Mutations in a minibinder designed against a Microbacteriaceae ester cyclase

The starting design was a 69-residue minibinder modelled against an ester cyclase from Microbacteriaceae, or possibly one domain of it. All structures and binding outcomes below were computed, and none came from experiment.

Target: MVQTQIHPPALRIMERMLTEGFAAGRTEVVDELCSPDIVEHQFDLAGTGAEALGKLKACMTAVHAAFPDLRFTVEDWTQTGDHDDAAPTIWVRARGAGTNTGPFLGAPTGLPVQFTVFDVARIEEGRIVEHWGVPDRFEVLVRTGRVAAGPR

Starting design: MELKIYPDADTPEEAVALRKRILEANGFTVEVTVRTYPQPDGSRLVIYRLRATNAEGEVILVEVAERER

The two are predicted to dock like this:
């Protein structure tokens, strides 16, 4: 069920990262929404600061090229983690959908894909300062035929 | 409200088992590791990583995550 209330600022930051960055390929969003001292834990993007931000921009470019019509819908979210001077933590599950018309884990397939992404971010003063991400690559591999799932 | 990221299973263990079984059927050997990230509210982010390799030397990394209260 889609949330019907006003989304908090931390969630809107994550929505902009998904829609402007990954879906639309506008990598400038990284400079707008991420701390220059970010700590990134996602295994293929791991690092800190400028190195992590550079990997994230490259990832956004690659994902947009692979799925130029990519769109995301936020399916669920929660905001947690509040201490004296601590920043909120936003937890997001979103559903991506697009057509595999560019390279992604192999040659383009022309097939429709759907996949789930899970993102956790700590936000300070309107910027992501720490991030964990888990895109469901398995679902993409199955939907594009790179992995045969067999009878369901 | 619970936040789930594996719509094809009821538990993370089932989601991992499903992915492992399918990858093995596709000729991969699968190693599962777990990383845990404590959060300020006492919950934990738990990430299961499946590292799948085959005889041709292809490597696939697939992850499943959960929020554990």
């Amino acid at each position: 069920m889609v949330q019907t209330q006003i989304h908090p600022p931390a969630l809107r930051i994550m929505e902009r990262m998904l829609t402007e960055g990954f879906a639309a390929g506008r990598t400038e969003v990284v400079d707008e929404l991420c701390s220059p001292d970010i700590v990134e834990h996602q295994f293929d993007l791991a690092g800190t600061g400028a190195e992590a931000l550079g990997k994230l921009k490259a990832c956004m470019t690659a994902v947009h090229a692979a799925f130029p019509d990519l769109r995301f819908t936020v399916e669920d979210w929660t905001q947690t983690g509040d201490h004296d001077d601590a920043a909120p933590t936003i937890w997001v599950r979103a559903r991506g959908a697009g057509t595999n018309t560019g390279p992604f884990l192999g040659a383009p397939t022309g097939l429709p894909v759907q996949f789930t992404v899970f993102d956790v971010a700590r936000i300070e003063e309107g910027r992501i300062v720490e991030h964990w991400g888990v895109p469901d690559r398995f679902e993409v591999l199955v939907r594009t035929g790179r992995v045969a799932a067999g009878p369901r | 409200m619970e936040l789930k990221i594996y719509p094809d299973a009821d538990t993370p263990e089932e989601a991992v088992a499903l992915r492992k079984r399918i990858l093995e059927a596709n000729g991969f050997t699968v190693e599962v590791t777990v990383r845990t990230y404590p959060q300020p509210d006492g919950s934990r982010l738990v990430i299961y990583r499946l590292r799948a390799t085959n005889a041709e030397g292809e490597v696939i990394l697939v992850e499943v995550a959960e929020r554990e209260r």

The binder laid its N-terminal loop and three strands across a largely aromatic target surface formed by Phe43, Trp91, Phe118, Trp132 and Val134. Its helix covered target Phe138, with binder Arg19 forming a salt bridge to target Asp136 and binder Asn26 hydrogen-bonding to the backbone of target Ala148. Each variant was made from, and compared with, the best design so far, called the baseline. Mutations always refer to the binder.

1. Leu3Met and Tyr37Phe together were predicted to boost binding, and this variant became the baseline. In the N-terminal loop, Leu3 had rested against target Asp76, Trp77, Trp91 and Phe118, whereas Met3 only grazed target Asp76 and Arg93. On the first strand, Phe37 kept the tyrosine's contacts with target His41 and Trp132. These contacts did not explain the gain, and neither mutation was tested alone.

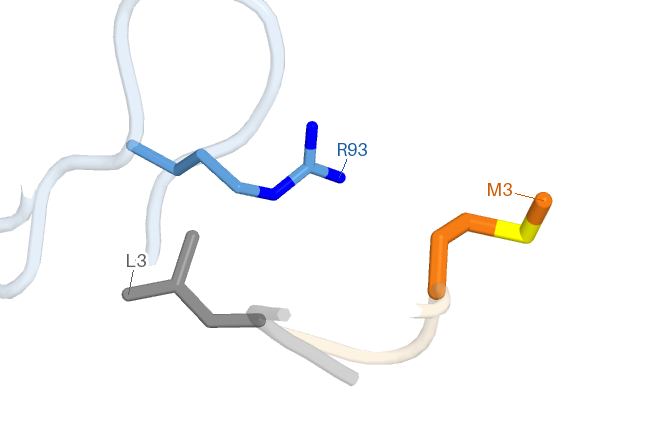
Leu3Met near target Arg93, with the old binder laid onto the new pose; in the close-ups, old side chains are gray, new ones orange and target residues blue. Only one of the repeated predictions is pictured each time, with dashes for its possible hydrogen bonds; a bond that most other predictions lack is treated as absent in the text.

2. Asn26Asp, in the helix, left predicted binding about the same and was not kept. Aspartate preserved the hydrogen bond to the backbone of target Ala148 and added a salt bridge to target Arg152. It lost touch with target Val147, which binder Leu23 picked up, while binder Ile60 left target Leu141. Gains and losses may have cancelled.

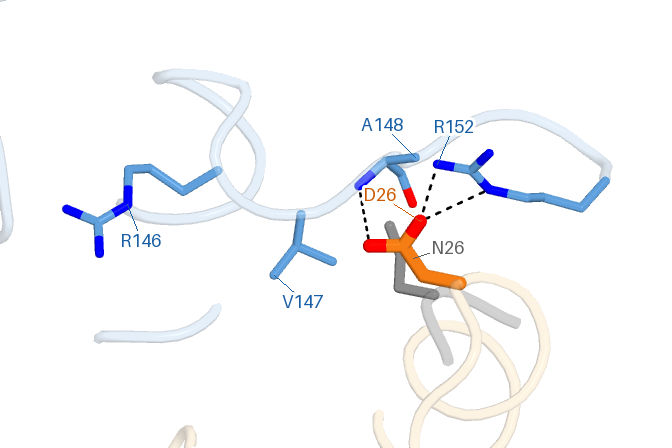
Asn26Asp with target Arg146, Val147, Ala148 and Arg152.

3. With Glu63Asp, on the third strand, no appreciable change in binding was predicted, and the baseline stood. The shorter acid stayed against target Phe43 and also touched target Val134. Binder Arg35 gained contact with target Phe43, and binder Leu61 a backbone hydrogen bond to target Arg137, without evident benefit.

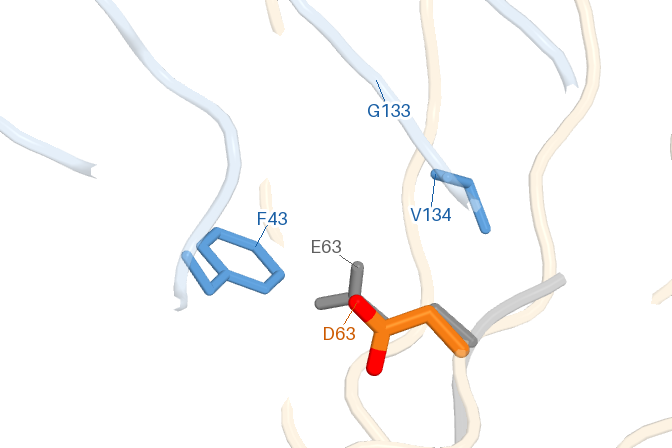
Glu63Asp with target Phe43, Gly133 and Val134.

4. Glu63Trp was predicted to diminish binding and was discarded. Glutamate had leaned on target Phe43, while the indole also reached target Asp44, Val134, Pro135 and Arg137. Broader contact was thus no advantage, perhaps because the site suited a smaller, acidic side chain.

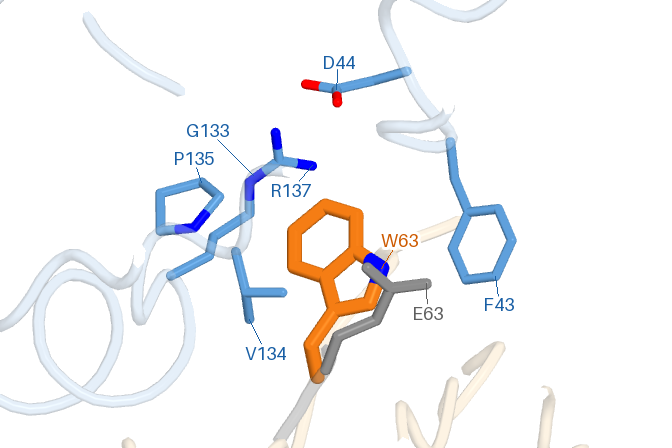
Glu63Trp with target Phe43, Asp44, Val134, Pro135 and Arg137.

5. Combining Arg19Glu with Glu63Lys was predicted to diminish binding greatly, and the pair was rejected. The variant could not be placed reliably on the target, so its contacts were unknown. Arg19 had paired with target Asp136 and lain against target Phe138, and a glutamate there would plausibly repel the aspartate. Because the charge beside target Phe43 was also reversed, the loss could not be assigned to either mutation.

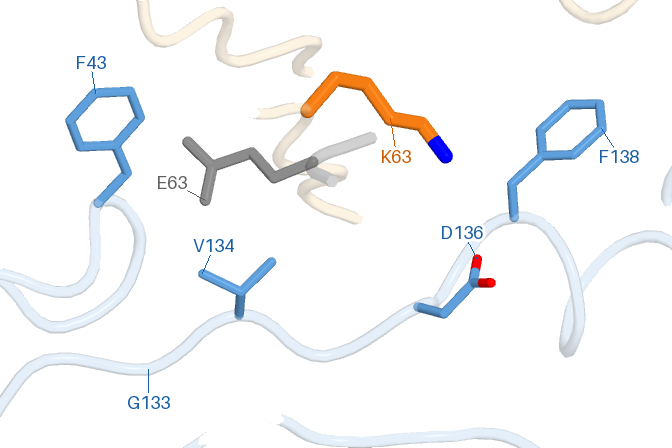
Glu63Lys with target Phe43, Gly133, Val134, Asp136 and Phe138.

6. Gln39Val, on the first strand, was predicted to diminish binding and was not retained. Both side chains touched target Trp91, and binder Asp41 gained a hydrogen bond to target Thr80. The contacts offered no clear cause, although a short, branched valine may cover an indole less well than glutamine does.

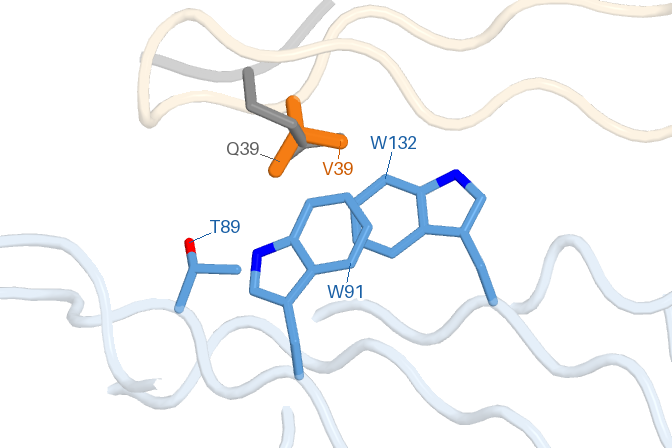
Gln39Val with target Thr89, Trp91 and Trp132.

7. For Asn26Arg, the prediction was diminished binding, so asparagine stayed. Arginine still met target Val147 and Ala148 but lacked the hydrogen bond to the latter's backbone. Binder Ile22 also lost target Ala149 and Met1 lost target Asp76, though Met3 gained target Trp77. As aspartate had been tolerated, the site seemed to favor a short side chain able to bond to the backbone.

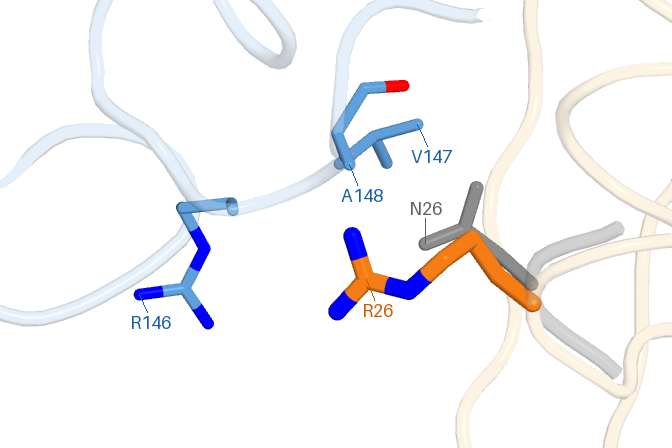
Asn26Arg with target Arg146, Val147 and Ala148.

8. Ser43Asp and Leu45His, both on the second strand, were jointly predicted to diminish binding and were set aside. Asp43 sat more closely against target Trp91 than serine had, and His45 retained leucine's target neighbors, Trp91, Phe118, Val120 and Trp132. Nearby binder residues 39 to 41 gained contacts, while Met1 lost target Asp76. Burying more polar groups against this hydrophobic patch may have been costly, but their separate effects were unresolved.

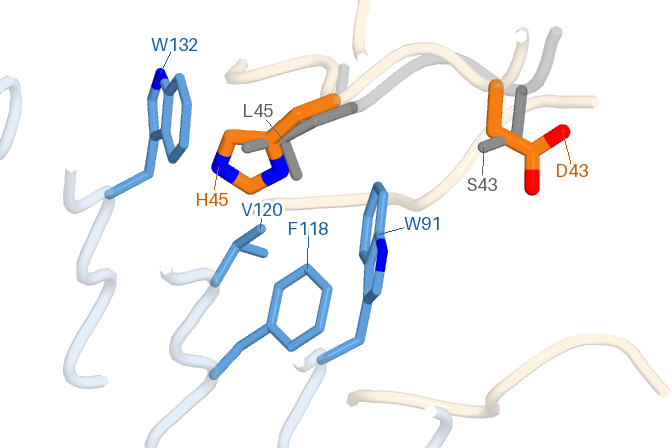
Leu45His and Ser43Asp with target Trp91, Phe118, Val120 and Trp132.

9. Ile5Val made little difference to predicted binding and was not carried forward. In the baseline, this loop isoleucine lay against target Arg93, whereas valine lay against target Phe118 and Val134. Binder Met3 also gained target Trp77, and Val62 gained target Arg137. The loop appeared able to trade partners at little cost.

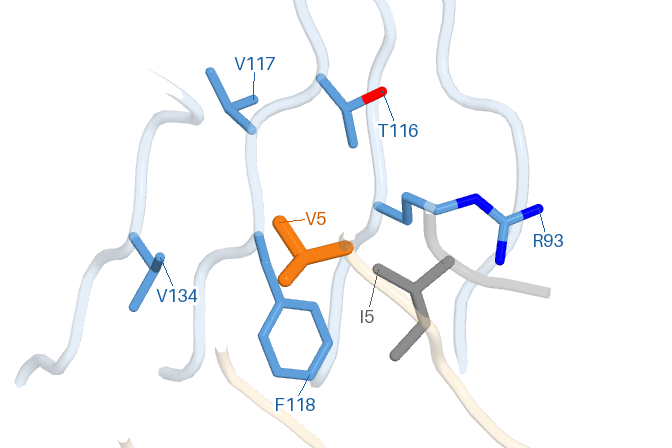
Ile5Val with target Arg93, Thr116, Phe118 and Val134.

10. Predicted binding was essentially unchanged by Glu2Asp, which was not adopted. Either acid merely brushed target Asp76, so shortening this loop side chain probably altered little at the interface.

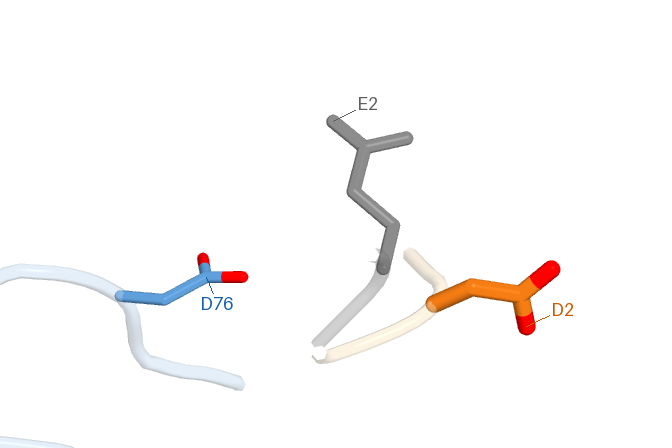
Glu2Asp with target Asp76.

11. Ile5Ser was predicted to boost binding and entered the baseline. Serine touched target Phe118 in place of isoleucine's contact with target Arg93. Valine had also reached that ring without benefit, so the contact alone was no explanation. A smaller, polar residue may have let the loop settle more favorably.

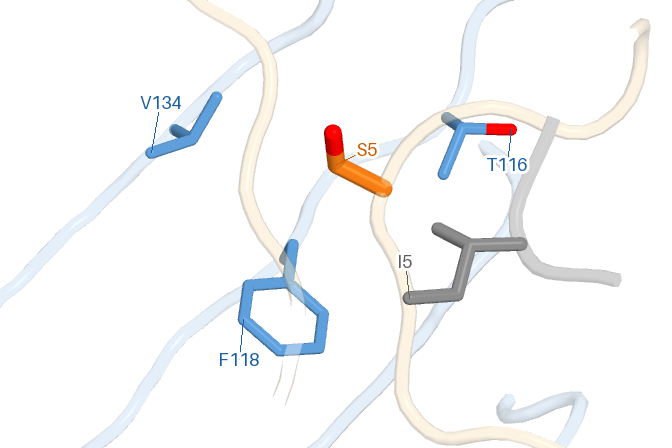
Ile5Ser with target Thr116, Phe118 and Val134, with the old binder laid onto the new pose.

12. Glu63Lys, now on its own, was predicted to diminish binding, and glutamate was retained. Lysine kept the contact with target Val134 and hydrogen-bonded to the backbone of target Gly133, but left target Phe43. Taken with the aspartate and tryptophan results, this suggested a preference for a modestly sized acid. The loss was smaller than in variant 5, hinting that Arg19Glu had contributed there, although the baselines differed.

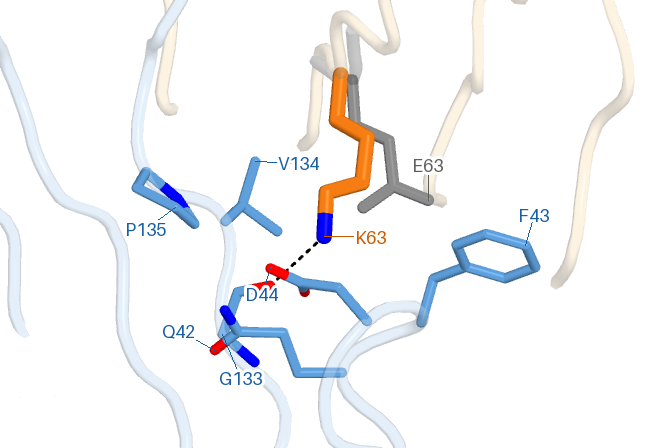
Glu63Lys with target Phe43, Asp44, Gly133 and Val134.

13. Phe37Tyr with Val62Thr gave about the same predicted binding, and neither was kept. The restored tyrosine contacted target His41 and Trp132, as phenylalanine had. On the third strand, threonine, similar to valine in shape, stayed against target Phe138 and added a hydrogen bond to its backbone. That bond may only have repaid the cost of burying a hydroxyl.

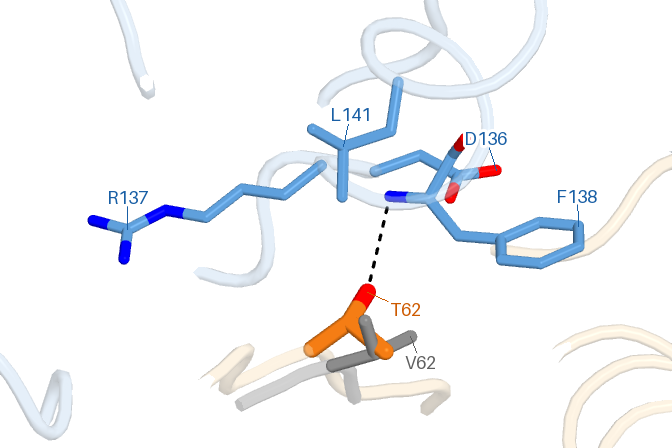
Val62Thr with target Asp136, Arg137, Phe138 and Leu141.

14. Ile60Leu was predicted to be roughly neutral for binding, leaving the baseline in place. Both isomers met target Leu141 from the third strand, suggesting that this hydrophobic contact was insensitive to branching.

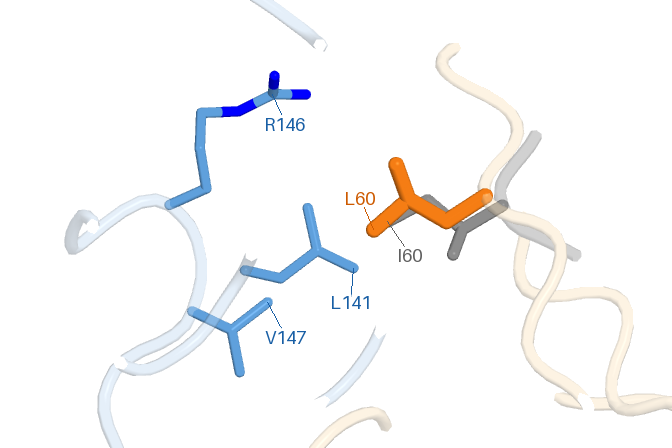
Ile60Leu with target Leu141, Arg146 and Val147.

15. Glu2Gln had no clear effect on predicted binding and was passed over. In this baseline, Glu2 made a backbone hydrogen bond to target Arg93. Glutamine had no lasting target contact, and binder Met3 lost target Val92, so these interactions appeared dispensable.

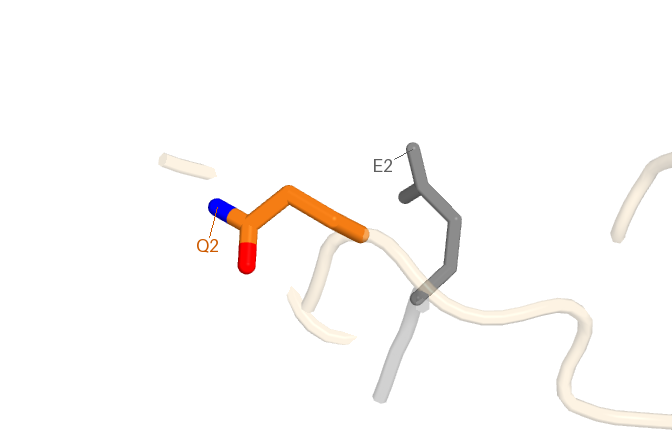
Glu2Gln, with no target residue close enough to be drawn.

16. After Glu66Ile, on the third strand, predicted binding stayed level, and the baseline was unchanged. Glutamate had only skimmed target Phe118, and isoleucine made no consistent contact. The added hydrophobic surface apparently found no partner.

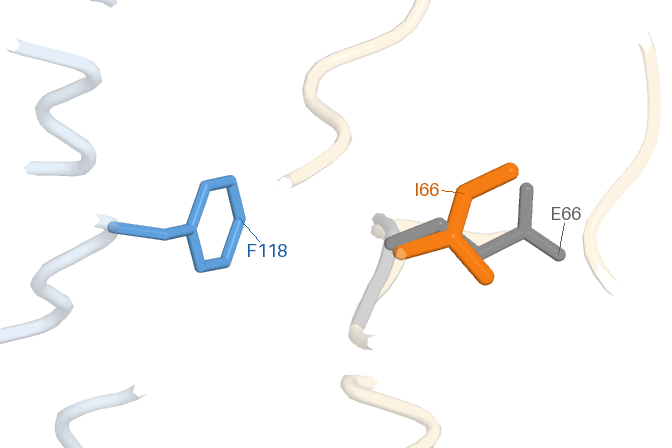
Glu66Ile with target Phe118.

17. Lys4Thr, in the N-terminal loop, was predicted to boost binding and was carried forward. Lysine had been in marginal contact with target Arg93 and Phe118, whereas threonine settled against Phe118. Binder Met3 gave up that ring and gained a backbone hydrogen bond to target Arg93. Removing a positive charge near the arginine, and supplying a compact side chain for the ring, may both have helped.

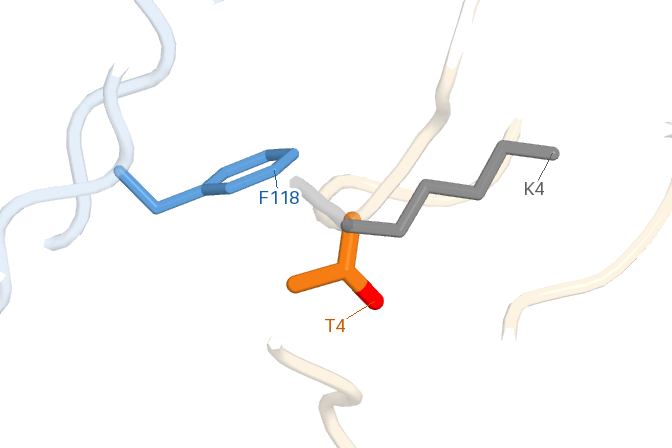
Lys4Thr with target Phe118.

18. The helix mutations Leu18Glu and Asn26Met were together predicted to diminish binding and were dropped. Position 18 had no persistent target contact before or after. Met26 touched target Val147 but lost target Ala148 and its hydrogen bond. Binder Ile22 and Ile60 lost target Ala149 and Leu141, respectively, though binder Asp8 no longer sat near the like-charged target Asp136. The resemblance to Asn26Arg pointed toward position 26, but an effect of Leu18Glu could not be excluded.

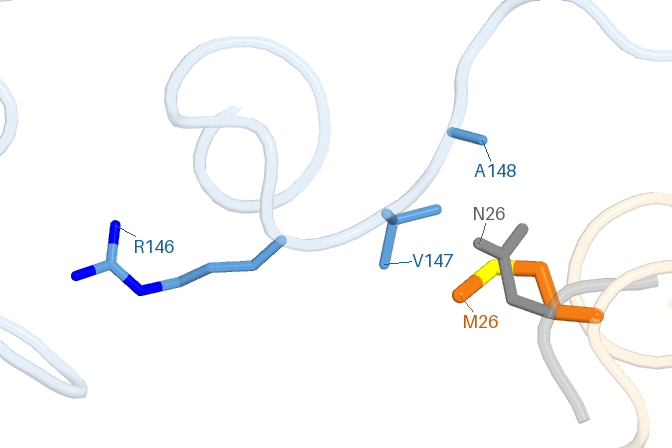
Asn26Met with target Arg146, Val147 and Ala148.

The best design overall was variant 17, which carried Leu3Met, Lys4Thr, Ile5Ser and Tyr37Phe. It was predicted to bind far better than the starting design, and its interface was modelled with confidence.

Final design: MEMTSYPDADTPEEAVALRKRILEANGFTVEVTVRTFPQPDGSRLVIYRLRATNAEGEVILVEVAERER

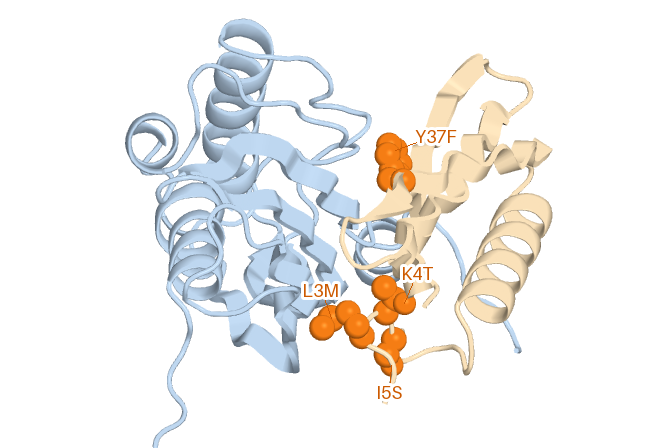
The final complex, with the target in pale blue, the binder in pale orange and side chains that differ from the start as orange spheres.

Overall, the predictions favored nonpolar cover for the target's hydrophobic face. Binder Leu45 and an aromatic residue at 37 lay over the Trp91 and Trp132 region of the target, with Gln39 preferred to valine alongside. Binder Ile47 and Ala65, never varied, covered target Val134. Near target Arg93 and Phe118, small, uncharged, polar residues were favored at binder positions 4 and 5, beside Met3.

Around target Phe138, the favored designs kept binder Ile22 and Leu23, along with the salt bridge from Arg19 to target Asp136. Position 26 suited asparagine or aspartate bonded to the backbone of target Ala148, and position 63 suited an acid beside target Phe43. Positions 2, 60 and 66 tolerated the substitutions tried. The predictions argued against long side chains at 26 and tryptophan or lysine at 63, and, less directly, against an acid at 19 or added polarity at 43 and 45. Extra contacts or hydrogen bonds alone did not reliably improve predicted binding.